The target is the cytotoxic translational repressor of a toxin-antitoxin stability system from Hyphomicrobiales.

Target sequence: MSVELSLTSTFEKSIKKLPPDRQKGVKSKLSLFLQNPKTNSLRYRVLEPFDDIFIINGKGGDRIILKRISDKEYEVLDVGPHDNVYRRWNRRSLAPA

Starting antibody Fv, with heavy (HC) and light (LC) chains each numbered sequentially: VH: EVQLVQSGAEVKKPGASVKVSCKASGYIFTSVAIHWVRQAPGQGLEWMGRIYVWLGLPNYAQKFQGRVTMTRDTSISTAYMELSRLRSDDTAVYYCARRRMTYWGQGTLVTVSS VL: QSVLTQPPSVSEAPRQRVTISCSGSSSDNGLDDVHWYQQLPGKAPKLLIYYNDKRPAGVSDRFSGSKSGTSASLAISGLQSEDEADYYCAAFDKSIEQNVFGGGTKLTVL

In silico complex, binder last:
Amino acid sequence: MSVELSLTSTFEKSIKKLPPDRQKGVKSKLSLFLQNPKTNSLRYRVLEPFDDIFIINGKGGDRIILKRISDKEYEVLDVGPHDNVYRRWNRRSLAPA
Amino acid sequence: EVQLVQSGAEVKKPGASVKVSCKASGYIFTSVAIHWVRQAPGQGLEWMGRIYVWLGLPNYAQKFQGRVTMTRDTSISTAYMELSRLRSDDTAVYYCARRRMTYWGQGTLVTVSS
Amino acid sequence: QSVLTQPPSVSEAPRQRVTISCSGSSSDNGLDDVHWYQQLPGKAPKLLIYYNDKRPAGVSDRFSGSKSGTSASLAISGLQSEDEADYYCAAFDKSIEQNVFGGGTKLTVL
Repeated sequence: MSVELSLTSTFEKSIKKLPPDRQKGVKSKLSLFLQNPKTNSLRYRVLEPFDDIFIINGKGGDRIILKRISDKEYEVLDVGPHDNVYRRWNRRSLAPA
Repeated sequence: EVQLVQSGAEVKKPGASVKVSCKASGYIFTSVAIHWVRQAPGQGLEWMGRIYVWLGLPNYAQKFQGRVTMTRDTSISTAYMELSRLRSDDTAVYYCARRRMTYWGQGTLVTVSS
Repeated sequence: QSVLTQPPSVSEAPRQRVTISCSGSSSDNGLDDVHWYQQLPGKAPKLLIYYNDKRPAGVSDRFSGSKSGTSASLAISGLQSEDEADYYCAAFDKSIEQNVFGGGTKLTVL
């Protein structure tokens, strides 16, 4: 599937905080996502209560947060360990993009 | 302001290769993909492919698979498109464009003449 | 070969309205997420409409897009001489899994 993908400044700051091996894992998972967003190992799922924010699994306990602009375009919003990501995103659940 | 500035016009013989550069400024280069589109004289637009810059991962149109290579150098915010085994029908203006093709470079004329 | 069909040319008088069509060759061919580009003579293309009907910042509301079934349209109201250009639709072609452009439409303002 041909998908447009962009990265936010939040993602770029968050990815730099991860060790190099986990950064490489994120690149691998995003490459899989571009091939097939619903590949089982990604655990592609909506972040409730949103209808346009999604989560996929990174390496280890990492989570990657995406906004679906269309079936053919996503914006990578954030990345990090599960608890850190959920804490940040629960506070922002109603904020506009 | 967002700018994409491309390398200058080139004249090549059949069988040669050409490498066109596209230098980006005014935004975070790694944040969006770069597309390559060409336009033969008097013809319409033809999508050649894209590179996901942060990943370094290209995605090529079938027609160019095996002849095109798309790369980038993040240290100088520059994307590249190389087309090999040129023939006369590769004569065209080659454009780079970022995400959704919202901003376009000025174009690079590549002329292939025998 | 492009599977998005556009009329080769259209013309209309100043201050009038014109539509440019873009149609796919099959029901699952390329008519989700249609984009429209304007190319002035000697210039790089410029995005006018994305995702069927959305305008980027800086594009006049004289330009509008719509989609119905396998057909999409670009409408230009209040025609001005500077609207003379080539117009291209673009979409994702599922059968070849890549982006494609229509053949282009030359607009003349008489």

All structures and effects described here come from computational prediction, and real binding may differ.

## Variant 1: HC 54 and 102, LC 92 and 98

The first variant is HC W54->I + HC T102->D + LC F92->W + LC Q98->E. HC W54 lies against target L7, F11, I15, V26 and K27, and LC F92 against target S2 and K72; the other two residues make no stable contact.

Predicted binding is reduced relative to the starting design. HC I54 reaches only target L7, and LC W92 only target S2. Isoleucine is probably too small to cover this largely hydrophobic patch, a loss that a new salt bridge from LC D33 to target K72 does not appear to offset.

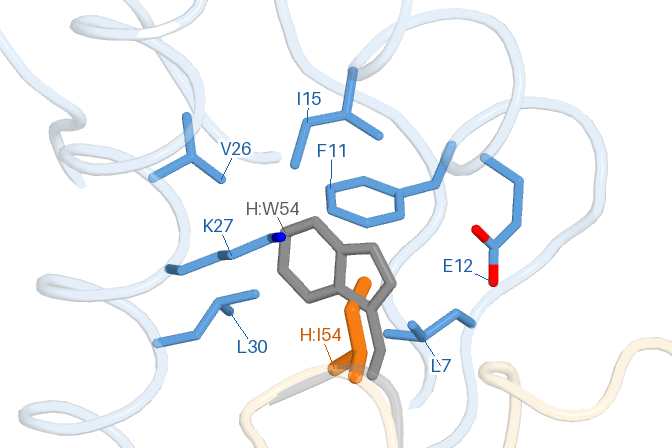
HC W54->I beside target L7, F11, I15 and K27, with the old side chain in gray, the new one in orange and target residues in blue. Dashes in these pictures mark polar contacts in a single prediction; the description keeps to bonds found in a majority of the models.

## Variant 2: HC 50 and LC 51

In HC R50->F + LC Y51->F, both sites become phenylalanine. HC R50 forms a salt bridge with target E4 and a hydrogen bond with target S2, while LC Y51 rests on target S70 and E73 and hydrogen-bonds to the latter.

Predicted affinity is much lower. The new rings merely lean on target S2 and E73, respectively. Two target glutamates thus lose polar partners, a likely cost that phenylalanine cannot repay.

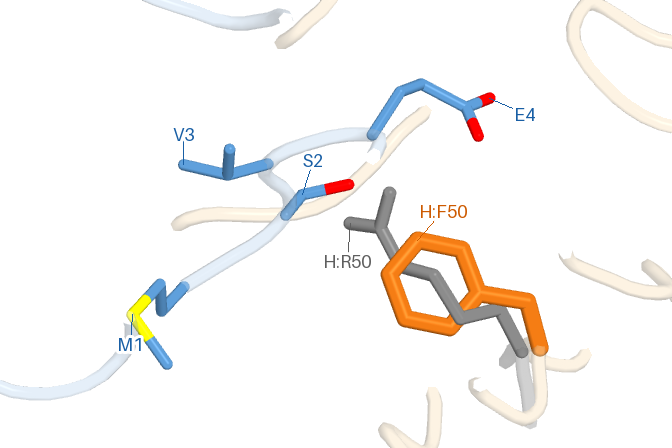
HC R50->F with target S2, V3 and E4.

## Variant 3: HC 31 and 55

HC S31->G + HC L55->N alters a serine whose backbone hydrogen-bonds to that of target L7, and a leucine that lies along target K27.

The variant ranks far worse, and its position on the target is uncertain. Glycine may loosen the HC loop, and asparagine may suit the aliphatic stem of target K27 poorly, but the two effects cannot be separated.

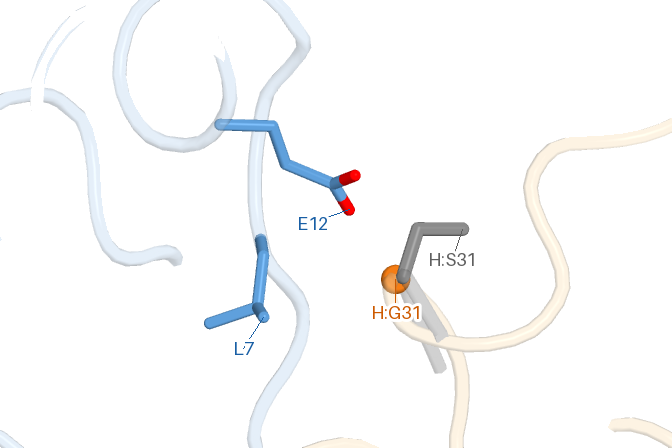
HC S31->G, overlaid on the earlier design's pose, with target L7 and E12.

## Variant 4: HC 31 and 33

HC S31->N + HC A33->P acts beside the target strand that runs from E4 to L7. HC S31 makes the backbone bond to target L7, and HC A33 only grazes target E4 and L5.

The pair is predicted to be helpful and becomes the running best. HC N31 keeps the backbone bond and also packs against target L7, while HC P33 meets target E4. HC R99 gains a salt bridge to target E75, although HC T30 loses its hydrogen bond to target E12. A closer fit to the strand, perhaps with a stiffer loop, is the likely benefit.

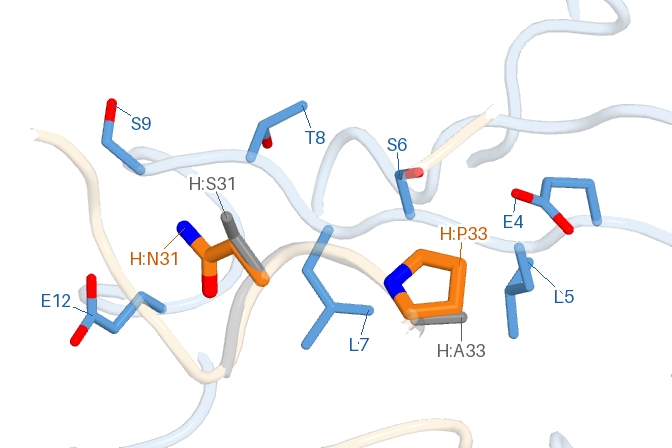
HC S31->N + HC A33->P along target E4 to S9 and E12.

## Variant 5: HC 33, 50 and 55, LC 51

This variant combines HC P33->Y + HC R50->K + HC L55->V + LC Y51->F. HC P33 and HC R50 both engage target E4, HC L55 touches target K27, and LC Y51 covers target I69, S70 and E73.

Predicted binding is greatly reduced, with no reliable placement of the antibody. Tyrosine may crowd the strand, and phenylalanine again lacks the hydroxyl for target E73, but any of the mutations could be responsible.

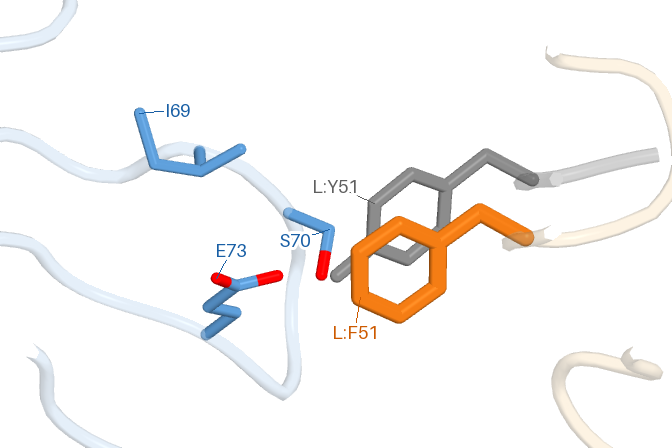
LC Y51->F with target I69, S70 and E73.

## Variant 6: HC 32 and 52, LC 31 and 92

The mutations are HC V32->I + HC Y52->H + LC L31->Q + LC F92->P. HC Y52 hydrogen-bonds to the backbone of target V3 and packs on target L5 and L34. LC F92 touches target S2 and K72, HC V32 skims target S6, and LC L31 has no lasting contact.

Predicted affinity is higher, and all four mutations enter the running best. HC H52 stays against both leucines but bonds to the backbone of target L5 instead, and HC P33 now also meets target L5 and S6. LC P92 retains target K72, while HC I32 and LC Q31 remain marginal. The loops may sit more snugly on the strand, though no single mutation can be credited.

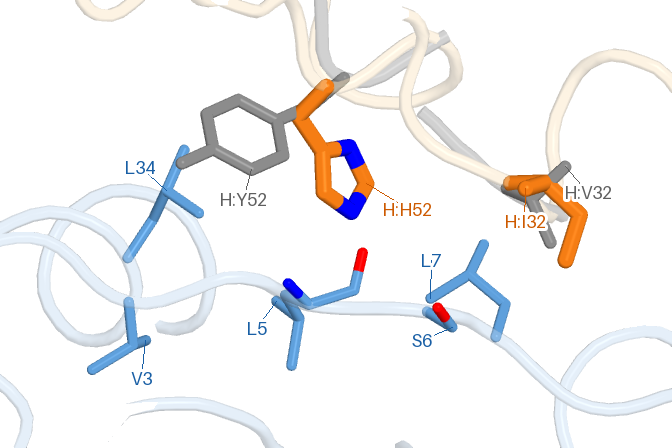
HC Y52->H + HC V32->I with target V3, L5, S6, L7 and L34.

## Variant 7: HC 31 and 52

HC N31->S + HC H52->Y restores two starting residues. In the running best, HC N31 holds target L7, and HC H52 contacts target L5 and L34.

The double reversion ranks worse. HC Y52 bonds to the backbone of target V3 again, and HC S31 and HC T30 gain hydrogen bonds to target E12. However, HC R50, HC L55 and HC L57 lose packing on target E4, L30 and S31, respectively, which may outweigh the added bonds.

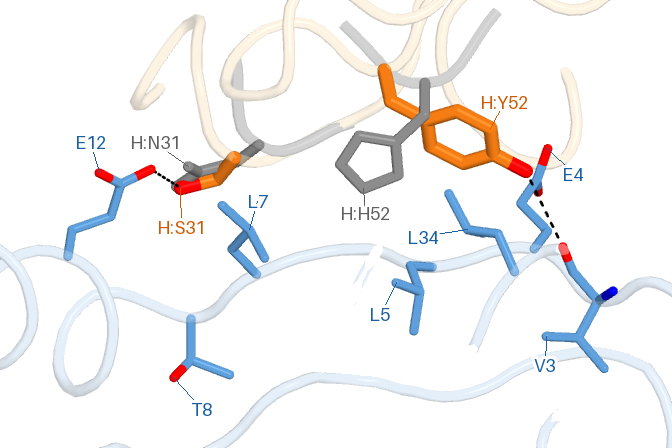
HC H52->Y + HC N31->S with target V3, L5, L7, E12 and L34.

## Variant 8: LC 33 and 51

LC D33->T + LC Y51->T replaces an aspartate close to the like-charged target D71, and the tyrosine that packs on target I69 and S70 and hydrogen-bonds to target E73.

The combination is predicted to diminish binding sharply. LC T33 only brushes target S70, and LC T51 makes no stable contact. Threonine seems too short to stand in for tyrosine, and any relief of charge repulsion does not compensate.

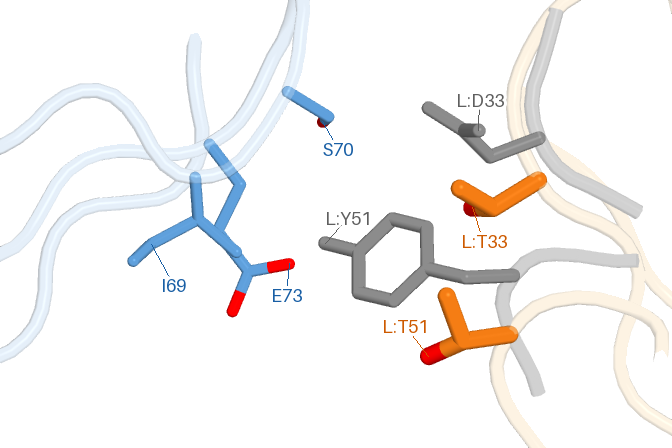
LC Y51->T + LC D33->T with target I69, S70 and E73.

## Variant 9: HC 28 and 52

HC I28->T + HC H52->Y changes an isoleucine resting on target E12 and the histidine beside target L5 and L34.

Predicted binding is essentially unchanged, so the running best stands. HC T28 hardly reaches target E12, and HC Y52 makes the same contacts as in variant 7. This suggests that losing HC N31 contributed to that earlier decline, unless threonine masks a cost of tyrosine here.

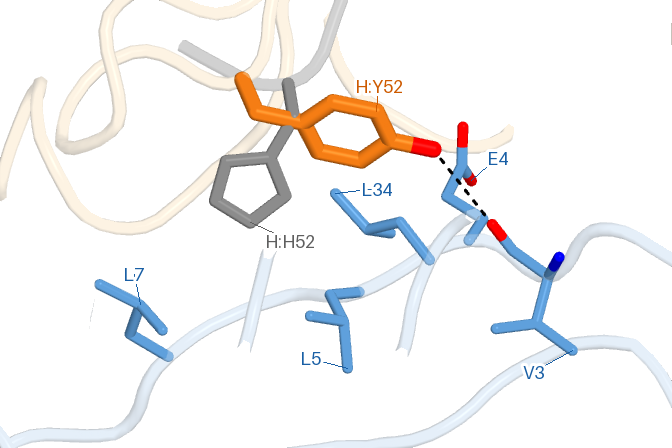
HC H52->Y with target V3, E4, L5, L7 and L34.

## Variant 10: HC 28 and 52

HC I28->S + HC H52->F revisits the same sites, where isoleucine packs on target E12 and histidine bonds to the backbone of target L5.

These mutations are predicted to boost binding and are carried into the running best. HC S28 hydrogen-bonds to target E12, as HC N31 now does too. HC F52 gives up the backbone bond but packs on target L5, L7 and L34. Each side chain plausibly matches its surroundings better: a hydroxyl beside a carboxylate, and a nonpolar ring among leucines.

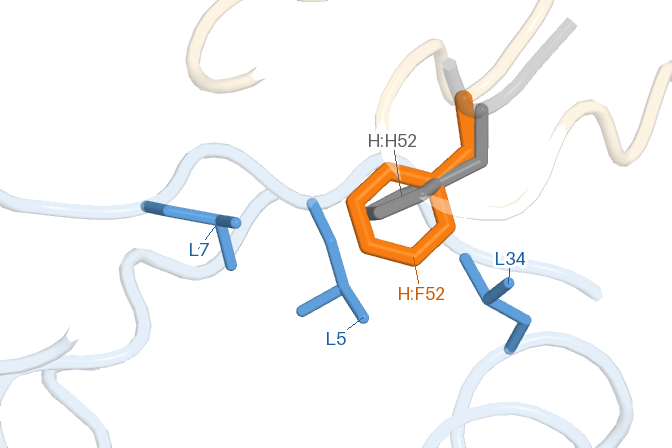
HC H52->F with target L5, L7 and L34.

## Variant 11: HC 54 and 55

HC W54->V + HC L55->Q targets neighboring residues. The tryptophan spans target L7, F11, I15, K27 and L30, and the leucine adjoins target K27.

The pair is predicted to be very harmful, and no dependable binding pose emerges. Together with variant 1, this suggests that a small branched residue cannot replace the indole, although the polar glutamine may share the blame.

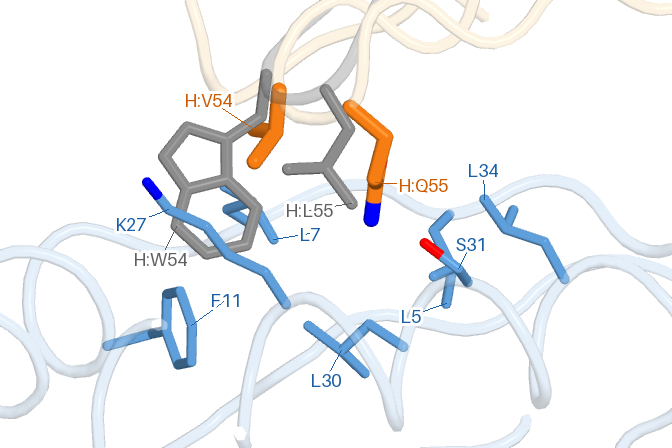
HC W54->V + HC L55->Q, overlaid on the earlier design's pose, with target L7, F11, K27 and L30.

## Variant 12: HC 31 and LC 33

HC N31->Y + LC D33->Y introduces two aromatic rings. HC N31 contacts target L7 and hydrogen-bonds to target E12, whereas LC D33 scarcely touches target S70.

The variant ranks far worse. HC Y31 keeps the backbone bond and reaches target F11 but loses the hydrogen bond to target E12; LC Y33 packs on target I69 and S70. Meanwhile HC F52, HC L57 and LC Y51 lose contact with target L7, L34 and S70, respectively. The added bulk may displace better-fitting neighbors.

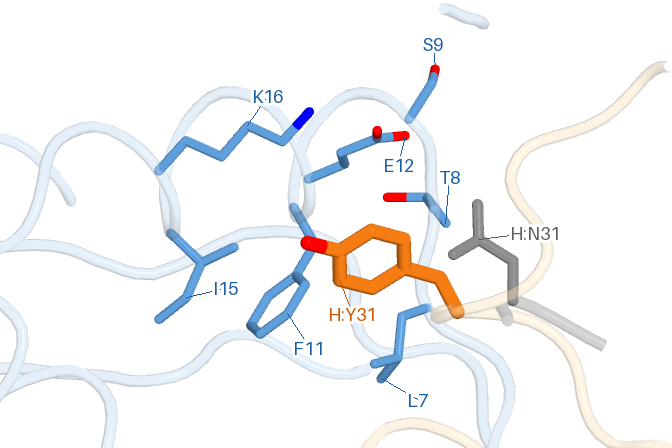
HC N31->Y with target L7, F11, E12 and I15.

## Variant 13: LC 94 and 97

LC K94->N + LC E97->Q neutralizes two charges. The lysine forms a salt bridge with target D71, and the glutamate grazes target M1 and S2.

The change is predicted to be harmless but brings no gain, and it is not kept. LC N94 hydrogen-bonds to target K72, and LC Q97 to the backbone of target S2. These target loops appear to accept one set of polar contacts about as readily as another.

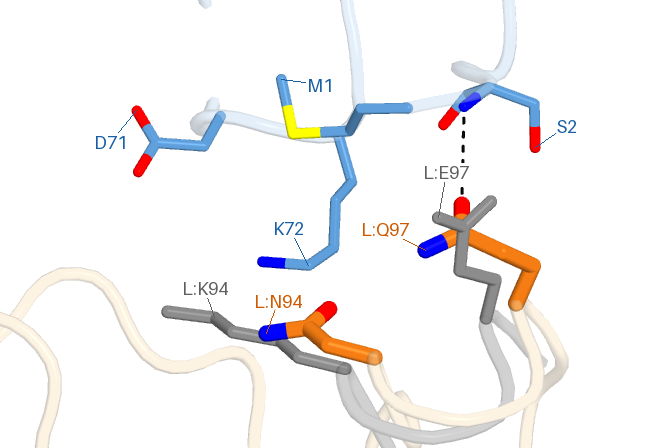
LC E97->Q + LC K94->N with target M1, S2, D71 and K72.

## Variant 14: HC 33 and 57

In HC P33->Q + HC L57->G, the outgoing proline sits on target E4 and S6, and the leucine on target S31 and L34.

Predicted affinity is far lower, and the complex cannot be modelled with confidence. Both mutations add flexibility and glycine removes a hydrophobic side chain, so the strand and helix contacts may weaken together.

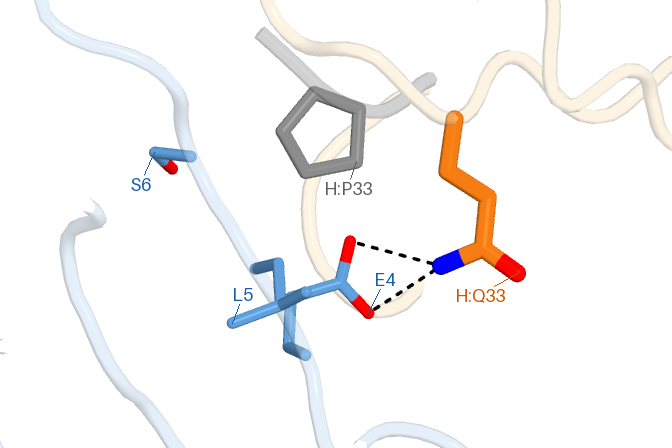
HC P33->Q with target E4, L5 and S6.

## Variant 15: HC 55 and 59

HC L55->Y + HC N59->H exchanges the leucine on target K27 and an asparagine that just reaches target S2.

Predicted binding is strongly reduced. Yet HC Y55 packs on target K27 and S31, HC H59 stays marginal, and HC R50 gains hydrogen bonds to target S2 and V3. The contacts do not explain the decline.

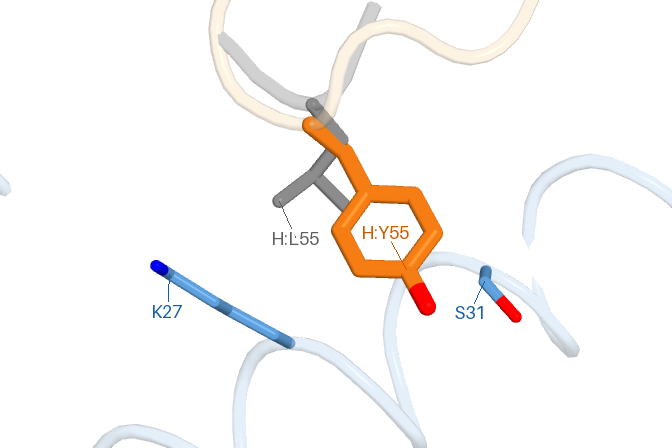
HC L55->Y with target K27 and S31.

## Variant 16: HC 31 and 52

HC N31->S + HC F52->Y returns both sites to their starting residues. HC N31 engages target L7 and E12, and HC F52 sits among target L5, L7 and L34.

This variant ranks much worse than the running best. HC S31 keeps both hydrogen bonds but no longer packs on target E12. HC Y52 bonds to the backbone of target V3 and leaves target L7, while HC L57 loses target L34. The hydroxyl may draw the ring away from the leucines, though the serine could also contribute.

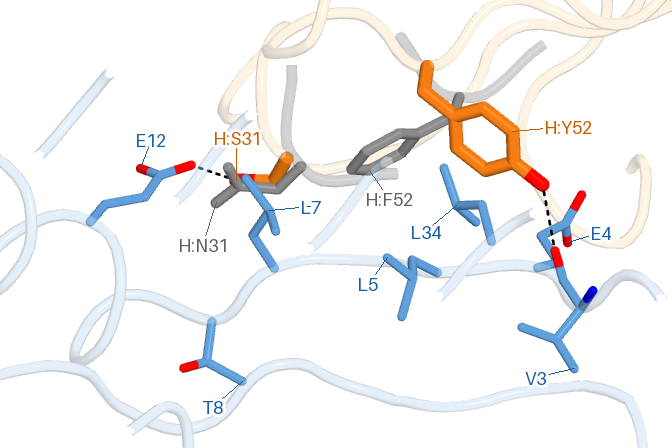
HC N31->S + HC F52->Y with target V3, L5, L7, E12 and L34.

## What the predictions favor

The best design overall is variant 10, which ranks far better than the start and has a confidently predicted interface. It carries HC I28->S + HC S31->N + HC V32->I + HC A33->P + HC Y52->F + LC L31->Q + LC F92->P.

Final sequence: VH: EVQLVQSGAEVKKPGASVKVSCKASGYSFTNIPIHWVRQAPGQGLEWMGRIFVWLGLPNYAQKFQGRVTMTRDTSISTAYMELSRLRSDDTAVYYCARRRMTYWGQGTLVTVSS VL: QSVLTQPPSVSEAPRQRVTISCSGSSSDNGQDDVHWYQQLPGKAPKLLIYYNDKRPAGVSDRFSGSKSGTSASLAISGLQSEDEADYYCAAPDKSIEQNVFGGGTKLTVL

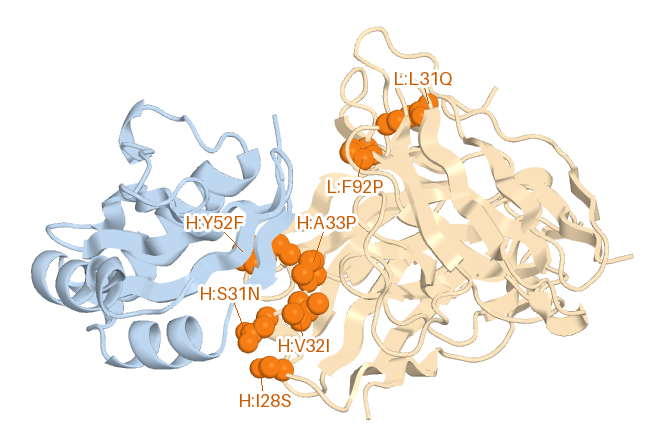
The final complex, with the target in pale blue, the binder in pale orange and side chains that differ from the start as orange spheres.

Because the mutations were made in groups, the preferences at individual positions are inferences. The predictions favor hydrophobic coverage of target L5, L7, F11, I15, L30 and L34, supplied by a large tryptophan at HC 54, phenylalanine at HC 52 and leucine at HC 57, with another leucine at HC 55 against target K27. Along the target strand they favor proline at HC 33 and asparagine at HC 31, whose backbone pairs with target L7.

The target's glutamates are best met by polar or positive side chains: HC S28 and HC N31 for E12, HC H35 and HC R50 for E4, HC R99 and HC R100 for the E73 and E75 patch, and the LC Y51 hydroxyl for E73. LC 94 and 97 appear tolerant of neutral polar residues.

The changes to avoid are those found in variants with lower predicted affinity: shrinking HC W54, replacing HC L55, HC R50 or LC Y51, putting glycine at HC 31 or 57, and placing larger residues in place of HC N31 or HC P33. Extra contacts alone are a poor guide when they disturb the existing fit.